# A minibinder against a Geoalkalibacter HPt domain

The target is an HPt domain-containing protein from Geoalkalibacter.

Target sequence: MSSNTLPPPVDLTDLIEDLGSQKSVISSLIEQFNIDCPRYVRTLNEAICQKDGAKIEKTAHSMKSLLGIFQALQAYALAEEVEQRGRENKFEGIDALAVELNQEVERVQTYLARF

Starting binder: QIIRNFFDRFRLNNDLAEIFARVLERIYDKHDLDEDEFEEIVRSVIKYAMRLSKKLDDIDDYLDRLR

The two are predicted to dock like this:
């Protein structure tokens, strides 16, 4: 059972409990994630290249909100760290942090695609 | 729009409120719902949004303490 070494990338318990009878809402939220998330990833990568701390902070903040909707807490915590580094203009090691964030976001995208 | 004004009263995070408002607008435009049907959807979304906001505030506090 080595395939169970990672926790799931999202926790949909509350979403399903509150919105499970409103399937059009759940599918529309997933659609919004699929539209916005790739754009935020691209914008974040560009801001990091430019060392634009304000844009890093703003983009990471928007990513947190989107990830939070699905309680993707691992990706959420990574985005929070990127946001803080943007706020403080601390760019050392931020490329590696962004790689971790992007990998976890991909896990979220793959999981949500099953719905 | 009326949906955004409604969310303003609940003091949700602006980014969350914008995402939920956009989703509700899309549903309203697409599904030819009567007022009662749409209100039920809005109430369900607000219920989730408020629970989520509280949970994310708790998580933000936890992450801040780790730093």
């Amino acid at each position: 059972m080595s395939s169970n070494t990672l926790p799931p990338p999202v926790d949909l318990t509350d979403l399903i409990e509150d919105l499970g009878s409103q399937k059009s809402v759940i599918s529309s939220l997933i659609e919004q994630f699929n539209i916005d998330c790739p754009r935020y990833v691209r914008t974040l990568n560009e801001a990091i290249c430019q060392k634009d701390g304000a844009k890093i902070e703003k983009t990471a903040h928007s990513m947190k909100s989107l990830l939070g909707i699905f309680q993707a807490l691992q990706a959420y915590a990574l985005a929070e760290e990127v946001e803080q580094r943007g706020r403080e203009n601390k760019f050392e090691g931020i490329d590696a942090l962004a790689v971790e964030l992007n990998q976890e976001v991909e896990r979220v995208q793959t999981y949500l695609a099953r719905f | 729009q009326i949906i955004r004004n409604f969310f303003d009263r609940f003091r949700l995070n602006n980014d969350l409120a914008e995402i939920f408002a956009r989703v509700l607008e899309r549903i309203y435009d697409k599904h030819d719902l009567d007022e009662d049907e749409f209100e039920e959807i809005v109430r369900s979304v607000i219920k989730y949004a408020m629970r989520l906001s509280k949970k994310l505030d708790d998580i933000d506090d936890y992450l801040d303490r780790l730093r």

Every structure and effect described here comes from computational prediction of the interface, not from measurement.

## The two contacting helices

The first mutant swaps binder leucine 16 to methionine and arginine 26 to lysine, and is predicted to bind no differently from the starting sequence. Met16 keeps target Ser65 and Ile69 and adds Gly68. Lys26 still hydrogen-bonds to target Gln32 but releases the Ser28 backbone. Neither swap is kept.

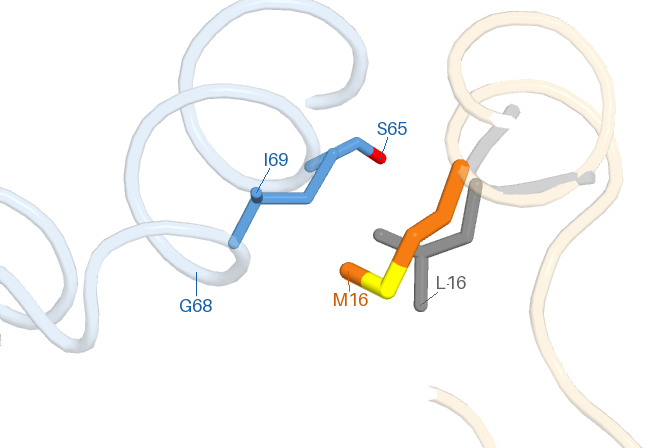
Binder leucine 16 to methionine near target Ser65, Gly68 and Ile69, with the old side chain gray, the new one orange and target residues blue. Here and below, any dashes link polar atoms that lie close in one sampled model; some don't hold up in repeat predictions, and the text doesn't count them.

Computed affinity is unchanged after swapping arginine 22 to lysine, histidine 31 to aspartate, serine 44 to isoleucine and arginine 67 to asparagine. Ile44 settles against target Gln22, while salt bridges to target Asp18, Asp36 and Glu80 disappear, suggesting these pairings are dispensable. The parent sequence stays.

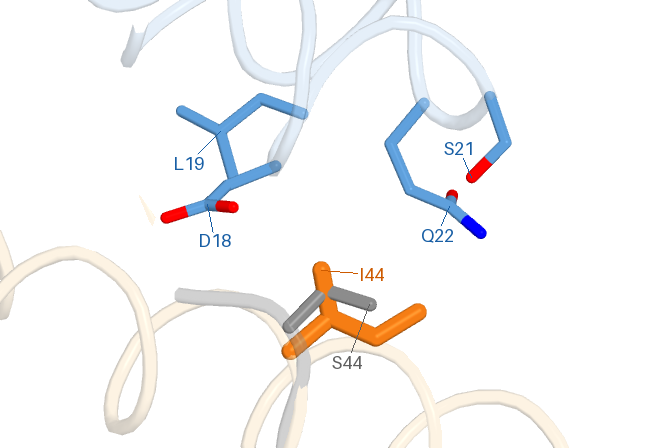
Binder serine 44 to isoleucine beside target Asp18, Leu19 and Gln22.

One would expect the mutant taking aspartate 15 to asparagine and leucine 52 to glutamine to bind more weakly than the parent. Asn15 gains a hydrogen bond to target His61, but Gln52 retains only target Gln71, where leucine also covered Gly68 and Ile69. A polar amide is probably a poor match for that nonpolar patch.

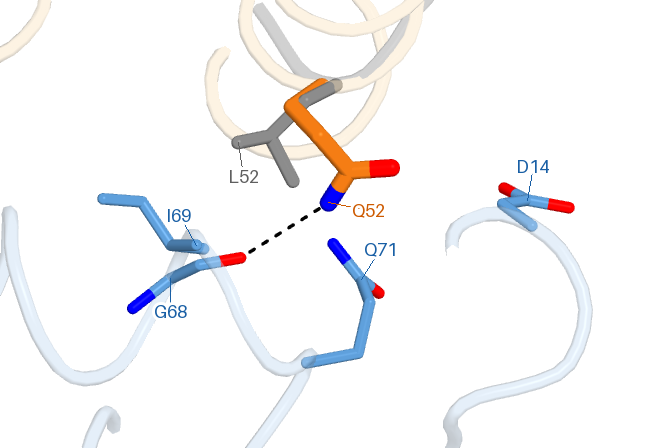
Binder leucine 52 to glutamine beside target Gly68, Ile69 and Gln71.

With lysine 30 changed to arginine and isoleucine 46 to leucine, the binder is predicted to be stronger. Lys30 had no stable partner, whereas Arg30, with its broad guanidinium group, forms a salt bridge to target Glu31. Position 46 makes no lasting target contact either way. The bridge is the likelier cause, though the swaps are not tested separately. Both enter the parent sequence.

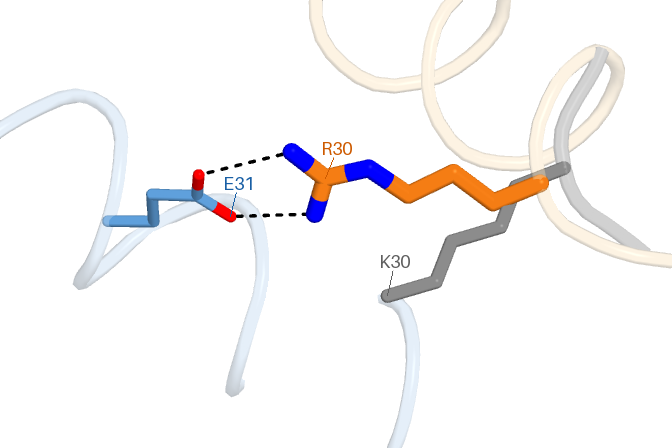
Binder lysine 30 to arginine opposite target Glu31.

Modelled affinity holds level on swapping aspartate 15 to glutamate, isoleucine 27 to valine, isoleucine 41 to valine and aspartate 57 to serine. The longer Glu15 preserves a hydrogen bond to target Ser62 and reaches His61. Val27 gives up target Ser28, Val41 meets target Gln22, and Ser57 has no steady partner. These small trades are not carried forward.

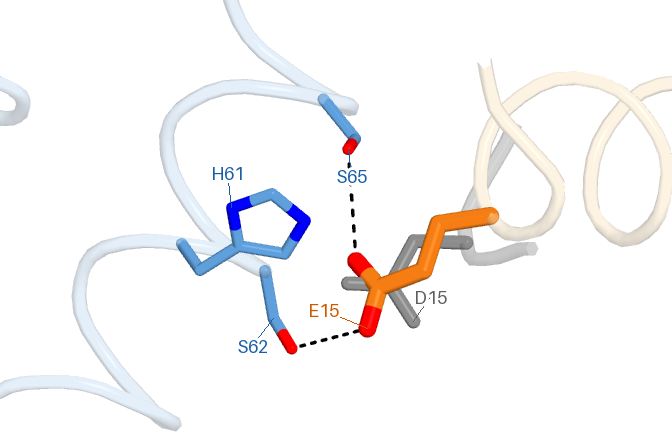
Binder aspartate 15 to glutamate near target His61, Ser62 and Ser65.

## Around target Ile69, Val25 and Asp18

Taking arginine 30 to glutamine and leucine 52 to phenylalanine, one would expect far weaker binding than the parent's. Gln30 cannot sustain the salt bridge to target Glu31. Phe52 still covers target Gly68 and Ile69 but loses Gln71, and binder Lys47 loses its bridge to target Asp18. The missing charge and an ill-fitting ring may both contribute.

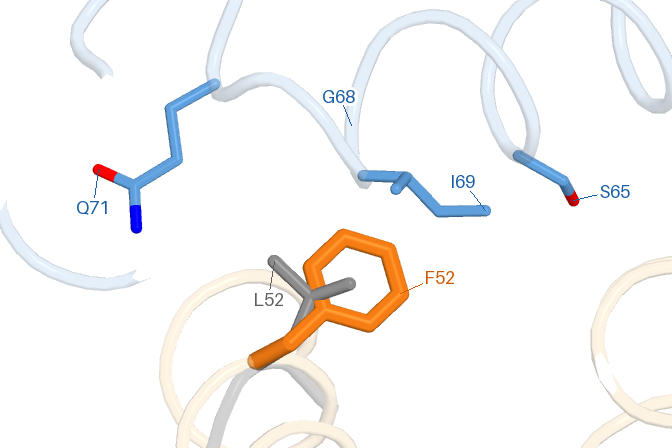
Binder leucine 52 to phenylalanine among target Gly68, Ile69 and Gln71.

A mutant combining isoleucine 27 to leucine, arginine 30 to isoleucine, glutamate 40 to aspartate and leucine 56 to glutamine is predicted to be a much weaker binder. The bridge to target Glu31 goes again, and Gln56 only grazes target Gly68 and Tyr76, against which leucine sat snugly. Leu27 loses target Ser28, but so did valine without evident cost, and position 40 remains marginal. That points toward positions 30 and 56.

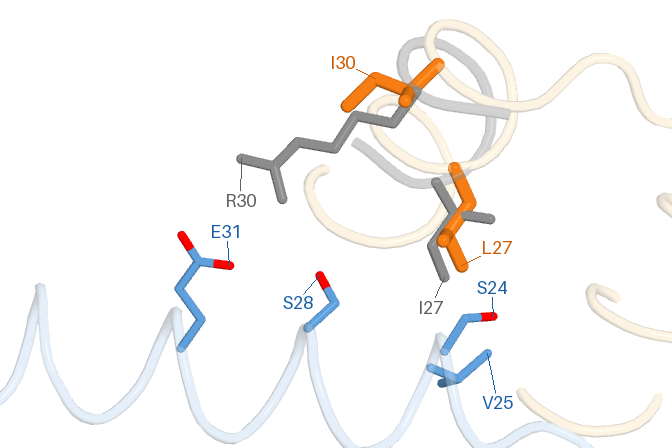
Binder isoleucine 27 to leucine and arginine 30 to isoleucine along target Ser24, Val25, Ser28 and Glu31.

Predicted affinity falls sharply after swapping isoleucine 27 to histidine, serine 44 to tyrosine, tyrosine 48 to valine and arginine 51 to glutamate. This mutant cannot be placed reliably on the target, so we must reason from the parent. There, Tyr48 lies across target Asp14, Leu15, Asp18 and Leu19 and hydrogen-bonds to the Ile69 backbone, while Arg51 pairs with target Asp14, Glu17 and Asp18. Valine is presumably too short for the first job, and glutamate would face three like charges.

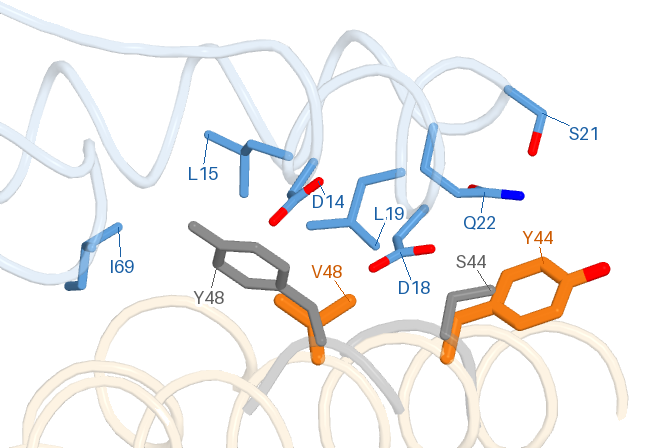
Binder tyrosine 48 to valine and serine 44 to tyrosine, with target Leu15, Asp18, Leu19, Gln22 and Ile69.

The mutant with isoleucine 27 changed to valine and serine 44 to isoleucine is expected to bind just as tightly as the parent. Val27 keeps target Ser24 and Val25, Ile44 again finds target Gln22, and binder Lys47 lets go of target Asp18. The exchange seems even, and the parent stands.

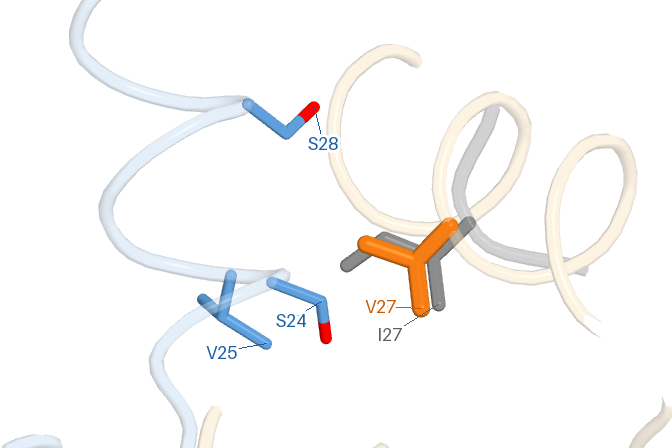
Binder isoleucine 27 to valine against target Ser24, Val25 and Ser28.

Carrying leucine 16 to phenylalanine, phenylalanine 20 to tyrosine, arginine 30 to leucine and tyrosine 48 to arginine, the binder is predicted to be far weaker. Again no trustworthy bound arrangement emerges. In the parent, Leu16, Phe20 and Tyr48 all converge on target Ile69, so added bulk and polarity could disrupt that cluster, while Leu30 has no charge to offer target Glu31. Both mutants that defy placement lack Tyr48, which is suggestive without isolating it.

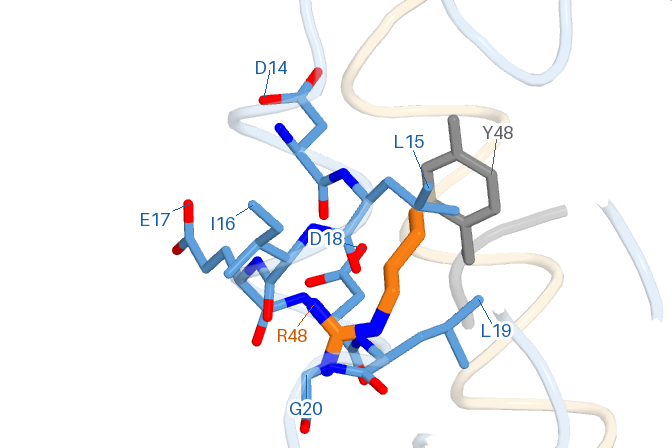
Binder tyrosine 48 to arginine, laid onto the parent's pose, near target Asp14, Leu15, Asp18 and Leu19.

## Binder helix 2 and the interface margins

Computed affinity rises on swapping aspartate 8 to arginine, glutamate 25 to tyrosine, isoleucine 27 to valine and tyrosine 28 to arginine. Of these, only Val27 steadily touches the target, and it has appeared in neutral mutants. Binder His31 gains target Ser24, binder Ile41 replaces Val45 against target Val25, and binder Ile19 leaves target Ser65. These shifts do not readily explain the gain, though a more positive binder might suit the acidic site. All four swaps join the parent sequence.

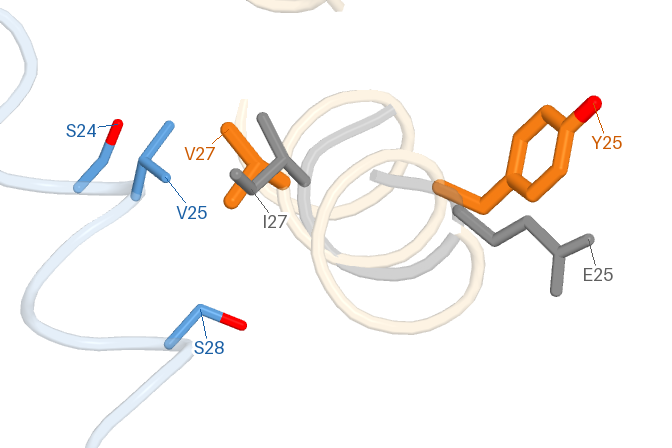
Binder isoleucine 27 to valine and glutamate 25 to tyrosine, with target Ser24, Val25 and Ser28.

One would expect binding to match this new parent when aspartate 57 goes to serine and arginine 67 to asparagine. Position 57 still has no regular partner, and Asn67 drops the hydrogen bond and packing with target Gln84. The binder's terminal residue apparently contributes little, and neither swap is retained.

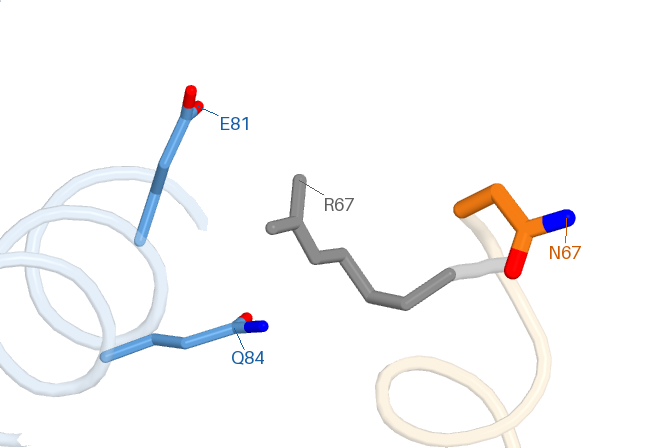
Binder arginine 67 to asparagine near target Glu81 and Gln84.

With aspartate 15 changed to glutamate, isoleucine 19 to serine, phenylalanine 20 to leucine and arginine 22 to isoleucine, the binder is modelled as weaker. Ile19 and Phe20 together covered target Leu29, Leu66 and Ile69, a surface their smaller replacements hardly reach. Glu15 shifts from target Ser62 to His61, and position 22 stays peripheral. Lost hydrophobic packing is the most plausible cause.

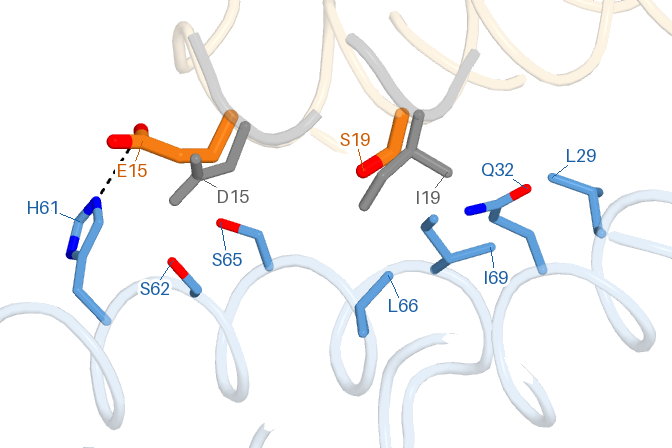
Binder aspartate 15 to glutamate and isoleucine 19 to serine near target His61, Ser62, Leu66 and Ile69.

Predicted affinity is unchanged by swapping aspartate 15 to glutamate and arginine 22 to lysine. Glu15 holds the hydrogen bond to target Ser62 and also leans on Ser65, while Lys22 merely brushes target Gln32. The parent stays, and Glu15 looks an unlikely cause of the preceding loss.

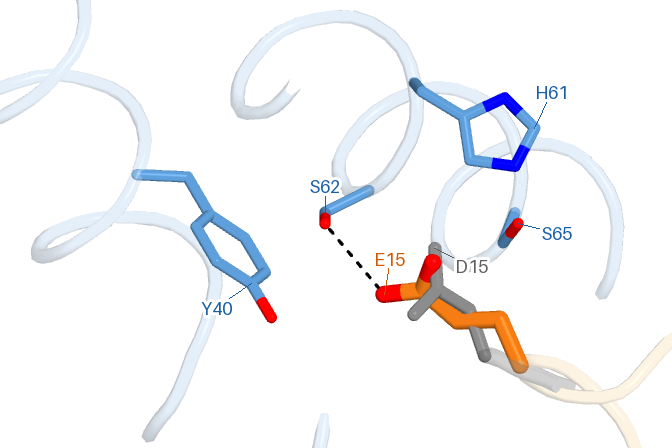
Binder aspartate 15 to glutamate with target Tyr40, His61, Ser62 and Ser65.

The mutant taking arginine 22 to glutamate and valine 27 to phenylalanine is expected to bind more weakly than the parent. Glu22 rests on target Gln32 but brings negative charge close to Asp36. Phe27 touches the same target residues as valine, while neighboring binder Arg26 loses a hydrogen bond to target Ser28 and binder His31 leaves target Ser24. Repulsion, crowding or both could be responsible.

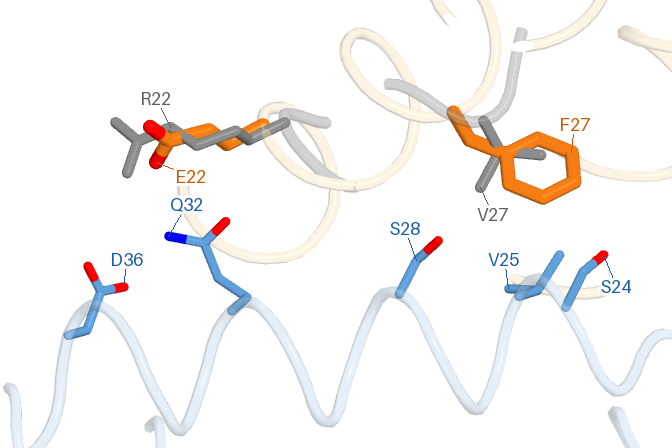
Binder valine 27 to phenylalanine and arginine 22 to glutamate along target Ser24, Val25, Gln32 and Asp36.

Carrying asparagine 14 to proline and isoleucine 41 to valine, the binder is predicted to be no different. Position 14 has no persistent target contact. As the shorter Val41 withdraws from target Val25, binder Val45 returns to it, perhaps compensating. The bridge from binder Asp60 to target Lys64 also goes, without apparent cost. Neither swap is kept.

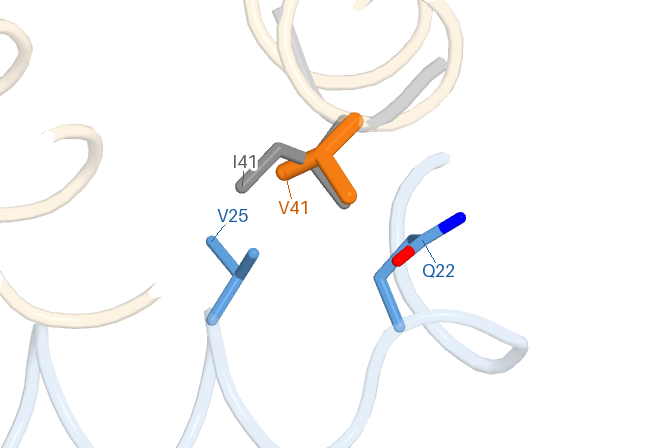
Binder isoleucine 41 to valine beside target Gln22 and Val25.

## The interface as a whole

The best design, predicted to bind more tightly than the start, combines lysine 30 to arginine and isoleucine 46 to leucine with aspartate 8 to arginine, glutamate 25 to tyrosine, isoleucine 27 to valine and tyrosine 28 to arginine.

Final binder: QIIRNFFRRFRLNNDLAEIFARVLYRVRDRHDLDEDEFEEIVRSVLKYAMRLSKKLDDIDDYLDRLR

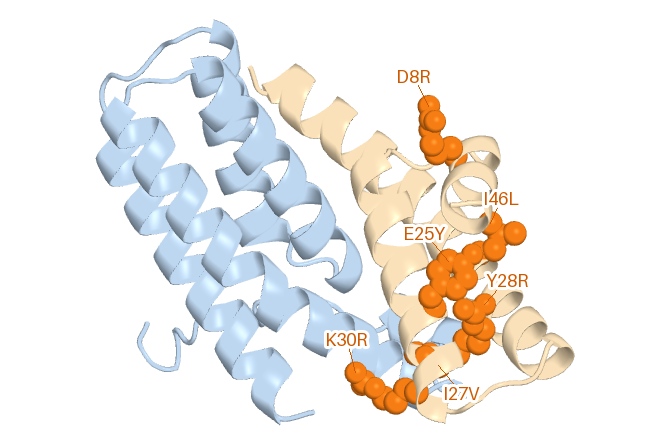
The final complex, with the target pale blue, the binder pale orange and side chains that differ from the start as orange spheres.

Because the swaps come in groups, the preferences at single positions are inferences. The predictions favor a hydrophobic center, with binder Leu16, Ile19 and Phe20 over target Leu29, Leu66 and Ile69, and binder leucines 52 and 56 over target Gly68, Ile69 and Tyr76. Binder Tyr48 supplies both a broad ring and a hydrogen bond. Binder Ile59 and Leu63 extend the packing around target Tyr76 but are never varied.

Around this center, the predictions favor positive charge facing the target's acids, notably binder Arg30 at target Glu31 and binder Arg51 at target Asp14, Glu17 and Asp18. Binder position 27 suits valine or isoleucine, while 15, 44 and 67 tolerate some change. They disfavor polar or shrunken side chains in the binder's hydrophobic center, replacing Tyr48, bulky rings at 27 or 52, a neutral residue at 30, and acids at 22 or 51.